The binder covered the face of a β-sheet on the small ribosomal subunit protein bS6 from bacteria, along with the sheet's edge strand and a neighboring loop. Structures and outcomes alike were computed, and none was tested by experiment.

Target sequence: MRYYETLYIINPNLADEDYRAVVAKFTDVVEKNGGVVTKVDEWGKKTLAYDIKKFDKGFYVLLQFCGEAGLTAELKRELGLDDRVLKYQTIKLSDNADLEKLKPEPVPDEAEPVEVVEEAADSKKTGTEGEGEEDGV

Starting binder: QASLLDADGPFYYRIKRYAGPERYRGYFEAIEAAKDKEERKRIFKALAKAVQEENPDFEFGFND

Modelled complex:
């Protein structure tokens, strides 16, 4: 199963009921196509970098989900047919979703970034093993 | 003047994070230097096309 994230922008002038219907629609599209929605994050109204259909704002919704590759083609088709959606972007985050880690564990401790997924440390961390003489002091 | 990249930050942040912060720097600089919103739209669509062609993990769509 692959893990995806779609960010989409909704017409800022919808009534609350229509806005809710849009969010529910795309959640349903994922689930009807064999996917699992792991997060729906509503970021609210934000300014756009350029106008779309004369709107300079839009409602941002982040949808995280798992599924097979054909799922995103269907989601893209539905997003592109809906006039209430102004812009969208889908990214594949991983080829191998770990649903047990994606279950809604409340974030209890985020004192520091999560590193449970091991993954290479960056090069920001310098000089742990260089050897030479580093004369910082 | 808040930066337009900050206003649309989630789209730009995800490009920087997953495709690399330096690879498309010229596009981000051009968006910041654009004189009007129509020029920004054009540059952003060119950026989206380039990112999508070079990174099959990205898909963009516009309903304008």
């Amino acid at each position: 199963m692959r893990y995806y994230e779609t960010l989409y922008i909704i017409n800022p002038n919808l009534a609350d009921e229509d806005y809710r219907a849009v969010v529910a629609k795309f959640t349903d599209v994922v689930e009807k196509n064999g996917g699992v929605v792991t997060k729906v994050d509503e970021w609210g109204k934000k300014t756009l970098a350029y106008d779309i259909k004369k709107f300079d704002k839009g409602f941002y919704v982040l949808l995280q989900f798992c599924g097979e590759a054909g799922l995103t083609a269907e989601l893209k088709r539905e997003l592109g047919l809906d006039d209430r959606v102004l812009k969208y972007q889908t990214i594949k985050l991983s080829d191998n979703a770990d649903l047990e880690k994606l279950k809604p564990e409340p974030v209890p401790d985020e004192a520091e970034p999560v590193e449970v997924v091991e993954e290479a440390a960056d090069s920001k961390k310098t000089g742990t093993e260089g050897e030479g003489e580093e004369d910082g002091v | 003047q808040a930066s337009l990249l900050d206003a649309d930050g989630p789209f730009y942040y995800r490009i920087k994070r997953y495709a690399g912060p330096e690879r498309y720097r010229g596009y981000f600089e051009a968006i910041e230097a654009a004189k009007d919103k129509e020029e920004r739209k054009r540059i952003f669509k060119a950026l989206a096309k380039a990112v999508q062609e070079e990174n099959p993990d990205f898909e963009f769509g516009f309903n304008d």

At the start, the binder's first helix lay across the sheet, and its third helix met the loop around target Y50. Binder E59, G61 and N63 formed backbone hydrogen bonds with target T90, Y88 and L86, extending the sheet.

F11S, D57Q and F58M against this target: predicted unfavorable. Binder F11 had sat among target L7, I9, Y60 and K87 to Q89, a patch that serine is probably too small to cover. The salt bridge from D57 to target K92 and the contact of F58 with target I91 were also at stake. The variant could not be placed reliably.

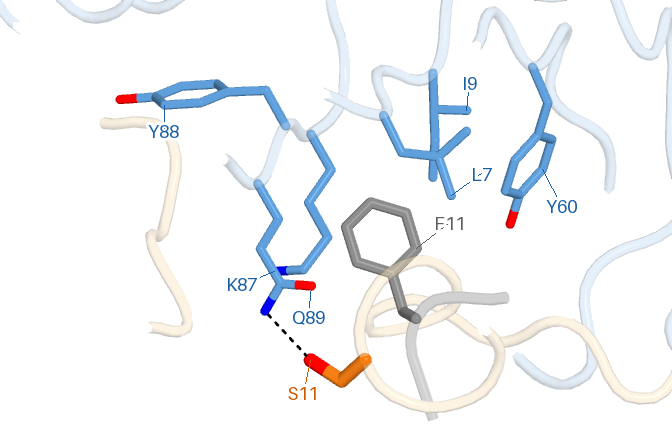
F11S beside target L7, I9, Y60 and K87 to Q89, with the old side chain gray, the new one orange and target residues blue. Each close-up shows one of several predicted models, with close polar atoms joined by dashes; the description keeps to bonds found in a majority of the models.

The D8E, F11S and K41E changes were predicted to hurt binding. Binder D8 had hydrogen-bonded to target A49 and Y60 and paired with target K87, while K41 had rested against target Y50. Glutamate at position 8 kept the charge but lengthened its reach. The pose was uncertain, and losing the F11 ring again may have been enough to explain that.

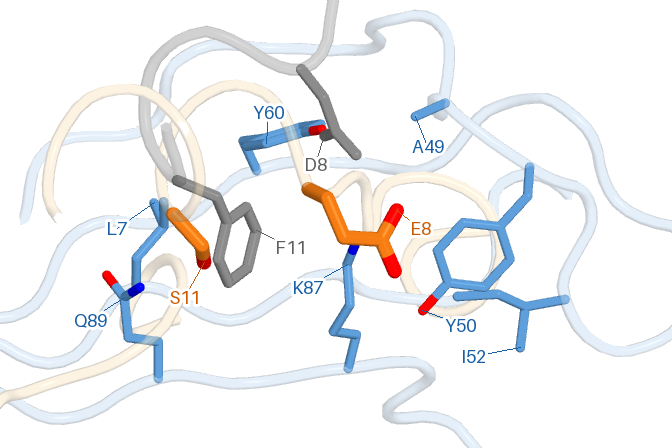
D8E and F11S, laid onto the earlier pose, near target L7, A49, Y60 and K87.

It seemed that Q1P, A7E, K16L and Y18F, placed in the running best, were unfavorable to predicted binding. Binder Q1 and K16 had no lasting contacts, A7 had touched target T47, and Y18 had lain against target I91 and L93. A charged side chain might have fitted poorly in alanine's small space, but no dependable pose emerged to check this.

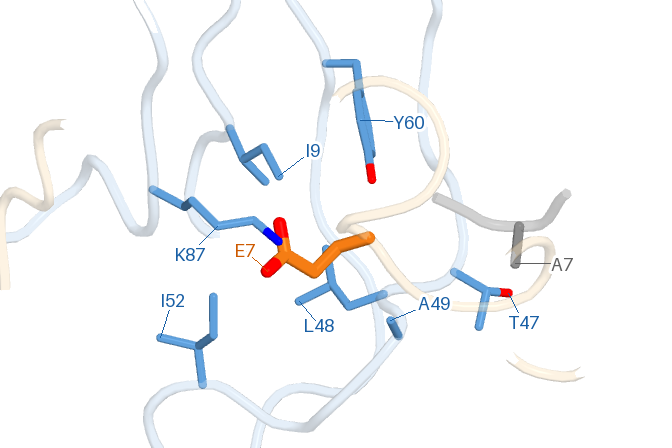
A7E, laid onto the earlier pose, near target T47, L48 and A49.

A7P, Q52E, E59V and F62M: also unfavorable in the prediction, with no trustworthy placement. Proline could have distorted the first helix beside target T47. Binder E59 had paired with target T90 through its backbone, which valine could in principle do too. F62 had touched target K87, and Q52 had no regular partner.

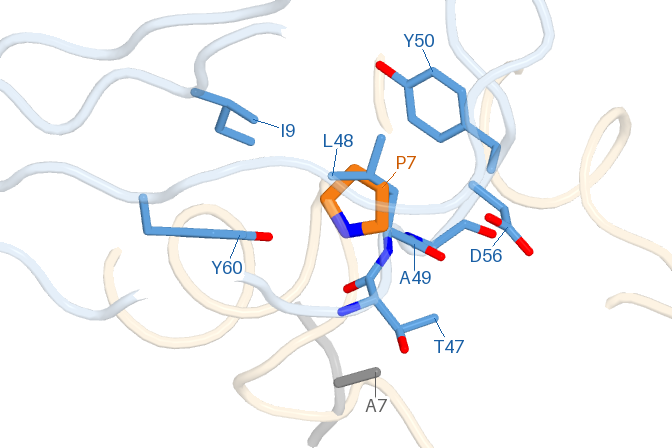
A7P, laid onto the earlier pose, near target T47, L48 and A49.

The F11K, D57Y and N63I changes lowered predicted binding and left the pose unresolved. Lysine put a charge where the ring had covered the sheet, and tyrosine removed the acid facing target K92. Isoleucine lacked the amide with which binder N63 could reach the backbone of target L79, D82 and V85. Any of these could have mattered.

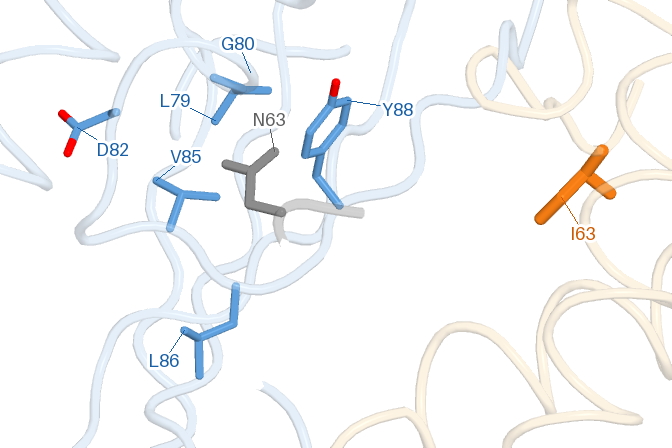
N63I, laid onto the earlier pose, near target L79, D82, V85 and L86.

R40I, F60Y and N63S appeared inconsequential for predicted binding. Binder I40 traded a hydrogen bond to target A49 for contact with target Y50, and binder Y60 made a backbone hydrogen bond to target Y88. S63 lost the bonds to target K53, L79, D82 and V85 but stayed paired with target L86. Gains and losses may have canceled, and the running best stayed unchanged.

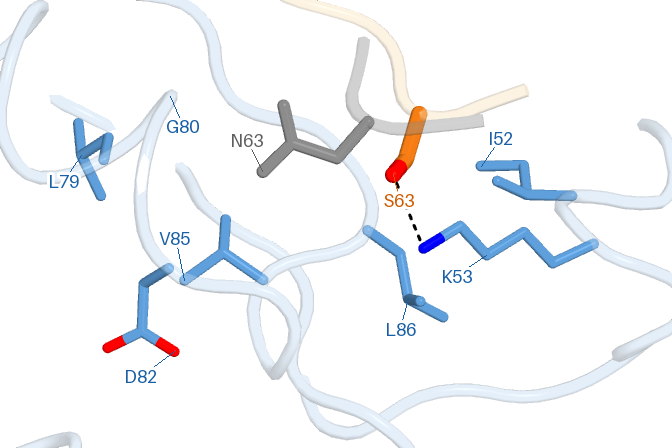
N63S beside target K53, L79, D82, V85 and L86.

A48I, D57E, G61F and N63D: predicted unfavorable, with an unsettled pose. Binder G61 had paired with target Y88, where a bulky ring might have crowded the strands. Aspartate at 63 could not donate side-chain hydrogen bonds as asparagine had. D57E lengthened the acid facing target K92, and binder A48 had no persistent contact.

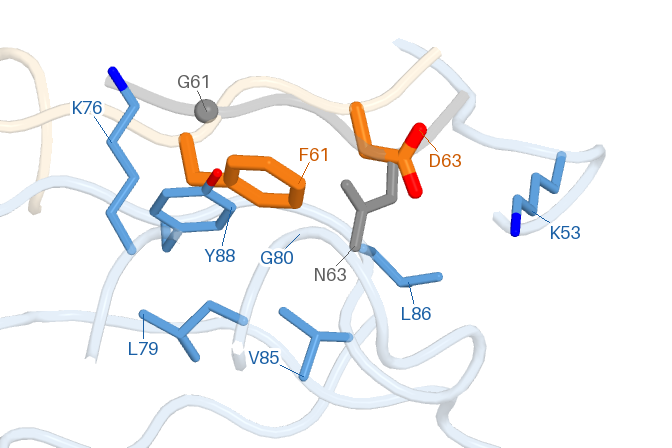
N63D and G61F, laid onto the earlier pose, near target L79, V85, L86 and Y88.

The D8F, R14K and F58A changes hurt predicted binding badly, and no credible pose remained. Binder R14 had formed a salt bridge with target E5, hydrogen-bonded to target E5 and Q89, and touched target I91. Lysine kept the charge but offered fewer ways to bond. With the D8 acid and the F58 ring also gone, the loss may have been cumulative.

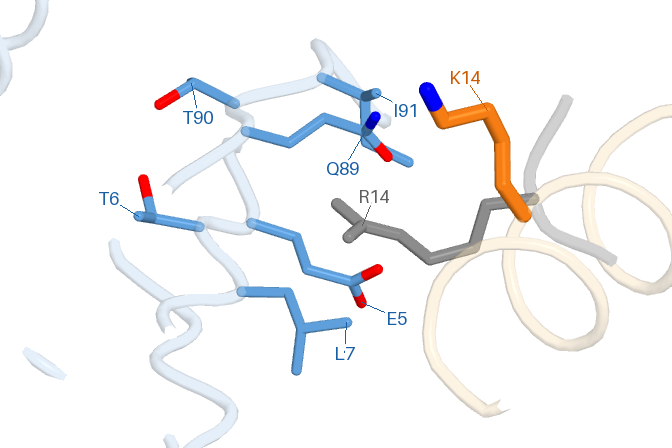
R14K beside target E5, Q89 and I91.

D8L, K41H, F44Y and F58Y, made together, seemed unfavorable to modelled binding. Leucine could not reproduce the polar links from binder D8 to target A49, Y60 and K87. Binder K41 and F44 had both leaned on target Y50, and F58 on target I91. The placement was too doubtful to separate these effects.

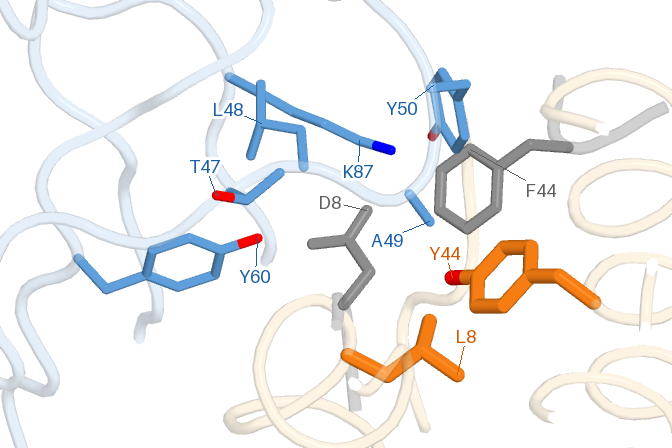
D8L and F44Y near target A49, Y50, Y60 and K87.

L4F, Q52E and E59T: predicted favorable, and carried forward as the running best. Binder E52 gained a salt bridge to target K76. T59, a residue well suited to strands, kept the backbone bond to target T90 and also touched target K76. Binder F4 made no lasting contact, while the K37 salt bridge to target D51 and the R40 bond to target A49 disappeared. The gains around target K76 were a plausible cause, although Q52E had not rescued an earlier combination.

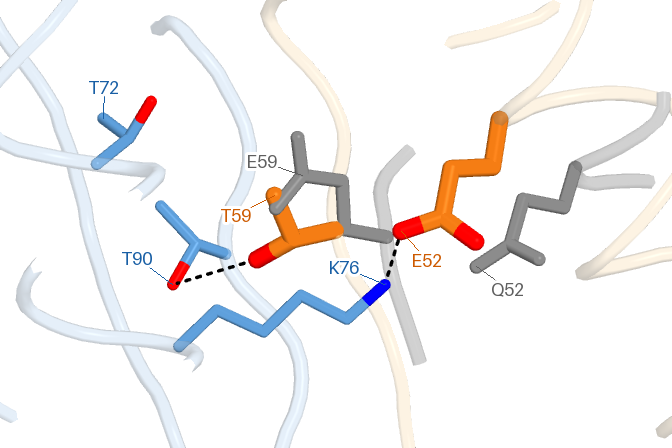
E59T and Q52E beside target T72, K76 and T90.

The P10K, R17Q, P56A and N63H changes were computed to weaken binding. Binder K10 kept proline's contact with target W43 but not with target L7, which R14 also lost. H63 held on to target L86 and hydrogen-bonded to target G80 in place of D82. Neither Q17 nor A56 had a steady partner. Poorer coverage of target L7 may have contributed.

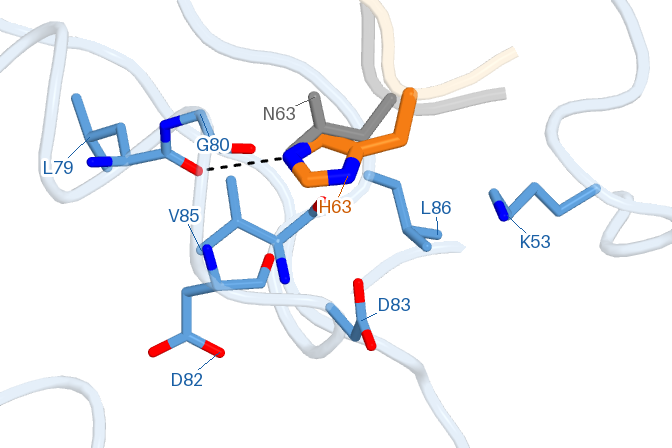
N63H beside target L79, G80, D82, V85 and L86.

It seemed that D6E, T59A and D64F were strongly unfavorable to predicted binding, with no reliable pose. Alanine is a poorer strand former than threonine and offered less to target K76, so it may have loosened the pairing with target T90. Binder D6 had touched target A49, and D64 had only grazed target K53.

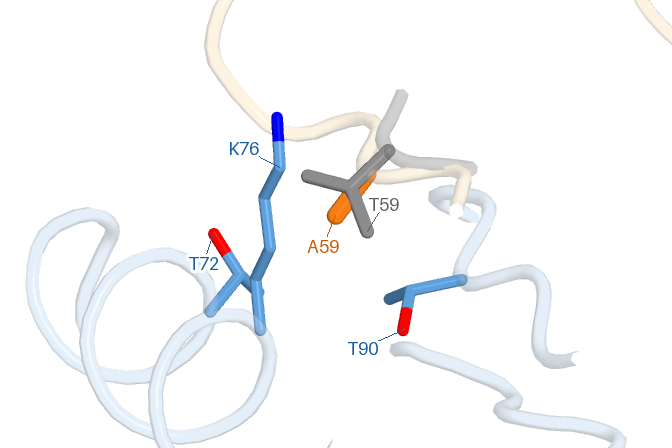
T59A beside target T72, K76 and T90.

F11R, D57S and T59K: very unfavorable in the prediction, and not placed with any certainty. Arginine brought a charge onto the patch around target L7 and I9. Serine gave up the salt bridge to target K92, and lysine at 59 may have been repelled by target K76.

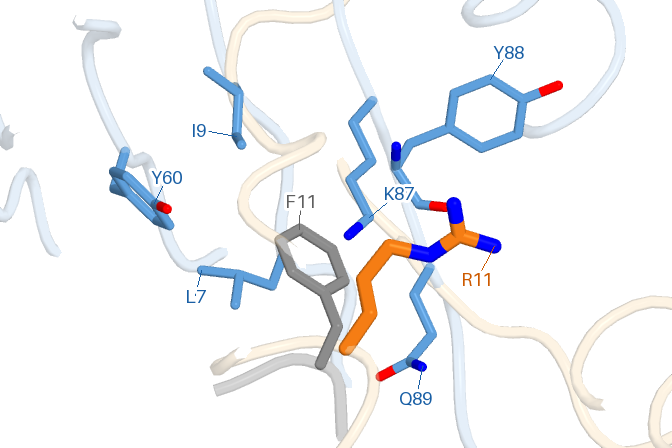
F11R, laid onto the earlier pose, near target L7, I9, Y60 and K87.

The G20D, F58Y, F60Y and F62M changes helped predicted binding greatly, and this variant became the running best. Binder Y58 kept its contacts with target Q89 and I91 and added a hydrogen bond to target Q89. Binder Y60 settled against target K87 and Q89, where phenylalanine had made only glancing contact. Flexible M62 reached target I52 as well as Y50 and K87, while D20 had no regular partner. The closer fit along the strand probably helped, but none of these changes was isolated, and all but G20D had appeared in earlier variants that brought no gain.

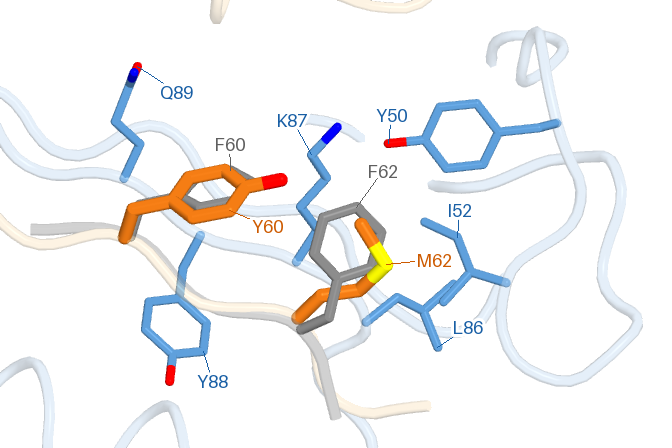
F62M and F60Y beside target Y50, I52, K87 and Q89.

Q1G, A2P and S3Y appeared favorable to predicted binding and were carried forward. None of these N-terminal binder positions held a steady contact before or after, so the contacts did not explain the gain.

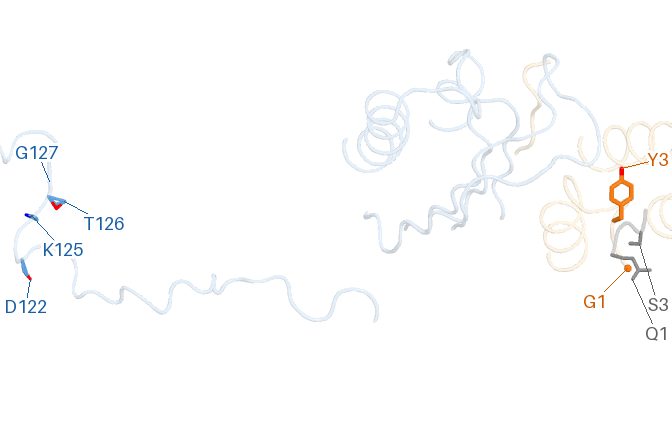
S3Y and Q1G shown with target D122, K125, T126 and G127.

A7L, F11L, K41T and E52K: strongly unfavorable as modelled, with the pose in doubt. Leucine was bulkier than binder A7 beside target L48 and A49, yet offered less surface than F11 on the sheet. Threonine shortened the side chain touching target Y50, and lysine at 52 replaced the salt bridge to target K76 with a likely repulsion.

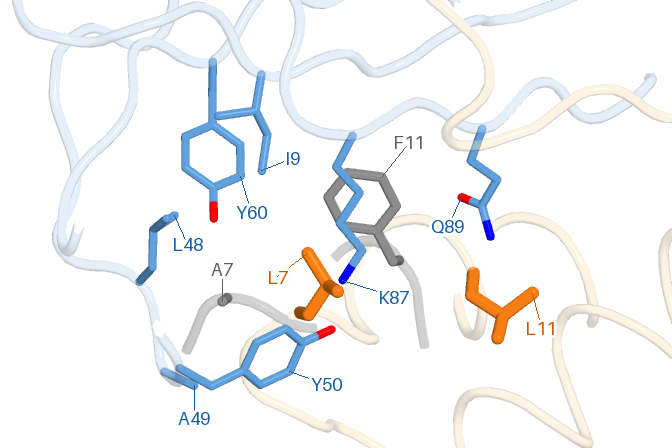
A7L and F11L, laid onto the earlier pose, near target I9, L48, A49 and Y60.

The P10T, Y58H and M62L changes sharply reduced predicted binding, and no dependable placement was found. Binder P10 had touched target W43. Histidine may have been too short to copy the Y58 bond to target Q89, and branched leucine may have fitted less well than methionine among target Y50, I52 and K87.

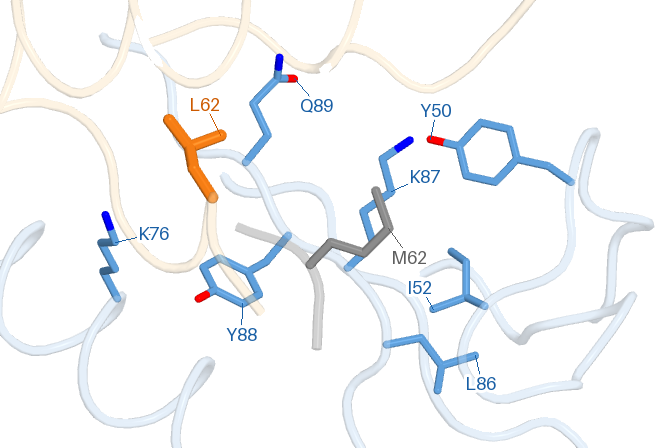
M62L, laid onto the earlier pose, near target Y50, I52 and K87.

The best design overall carried Q1G, A2P, S3Y, L4F, G20D, Q52E, F58Y, E59T, F60Y and F62M. Its interface was modelled with confidence, and its predicted binding was far better than that of the start.

Final binder: GPYFLDADGPFYYRIKRYADPERYRGYFEAIEAAKDKEERKRIFKALAKAVEEENPDYTYGMND

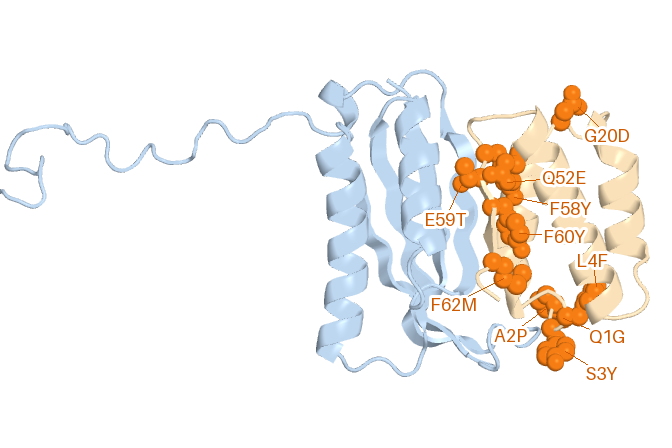
The whole final complex, with the target pale blue, the binder pale orange and side chains that differ from the start as orange spheres.

The predictions favored a binder strand paired with target L86, Y88 and T90, using threonine at 59, glycine at 61 and asparagine at 63, although serine at 63 was tolerated in one combination. Around it they favored tyrosines at 58 and 60 near target Q89, and methionine at 62 reaching target I52. On the first helix, they favored phenylalanine at 11 over target L7 and I9, with a small residue at 7 and proline at 10. The preferred charges complemented the target's: binder D8 with target K87, R14 with target E5, E52 with target K76, and D57 with target K92.

Since the changes came in groups, each individual preference remained an inference. The predictions argued against replacing binder F11, D8 or D57, enlarging A7 or G61, and placing lysine opposite target K76.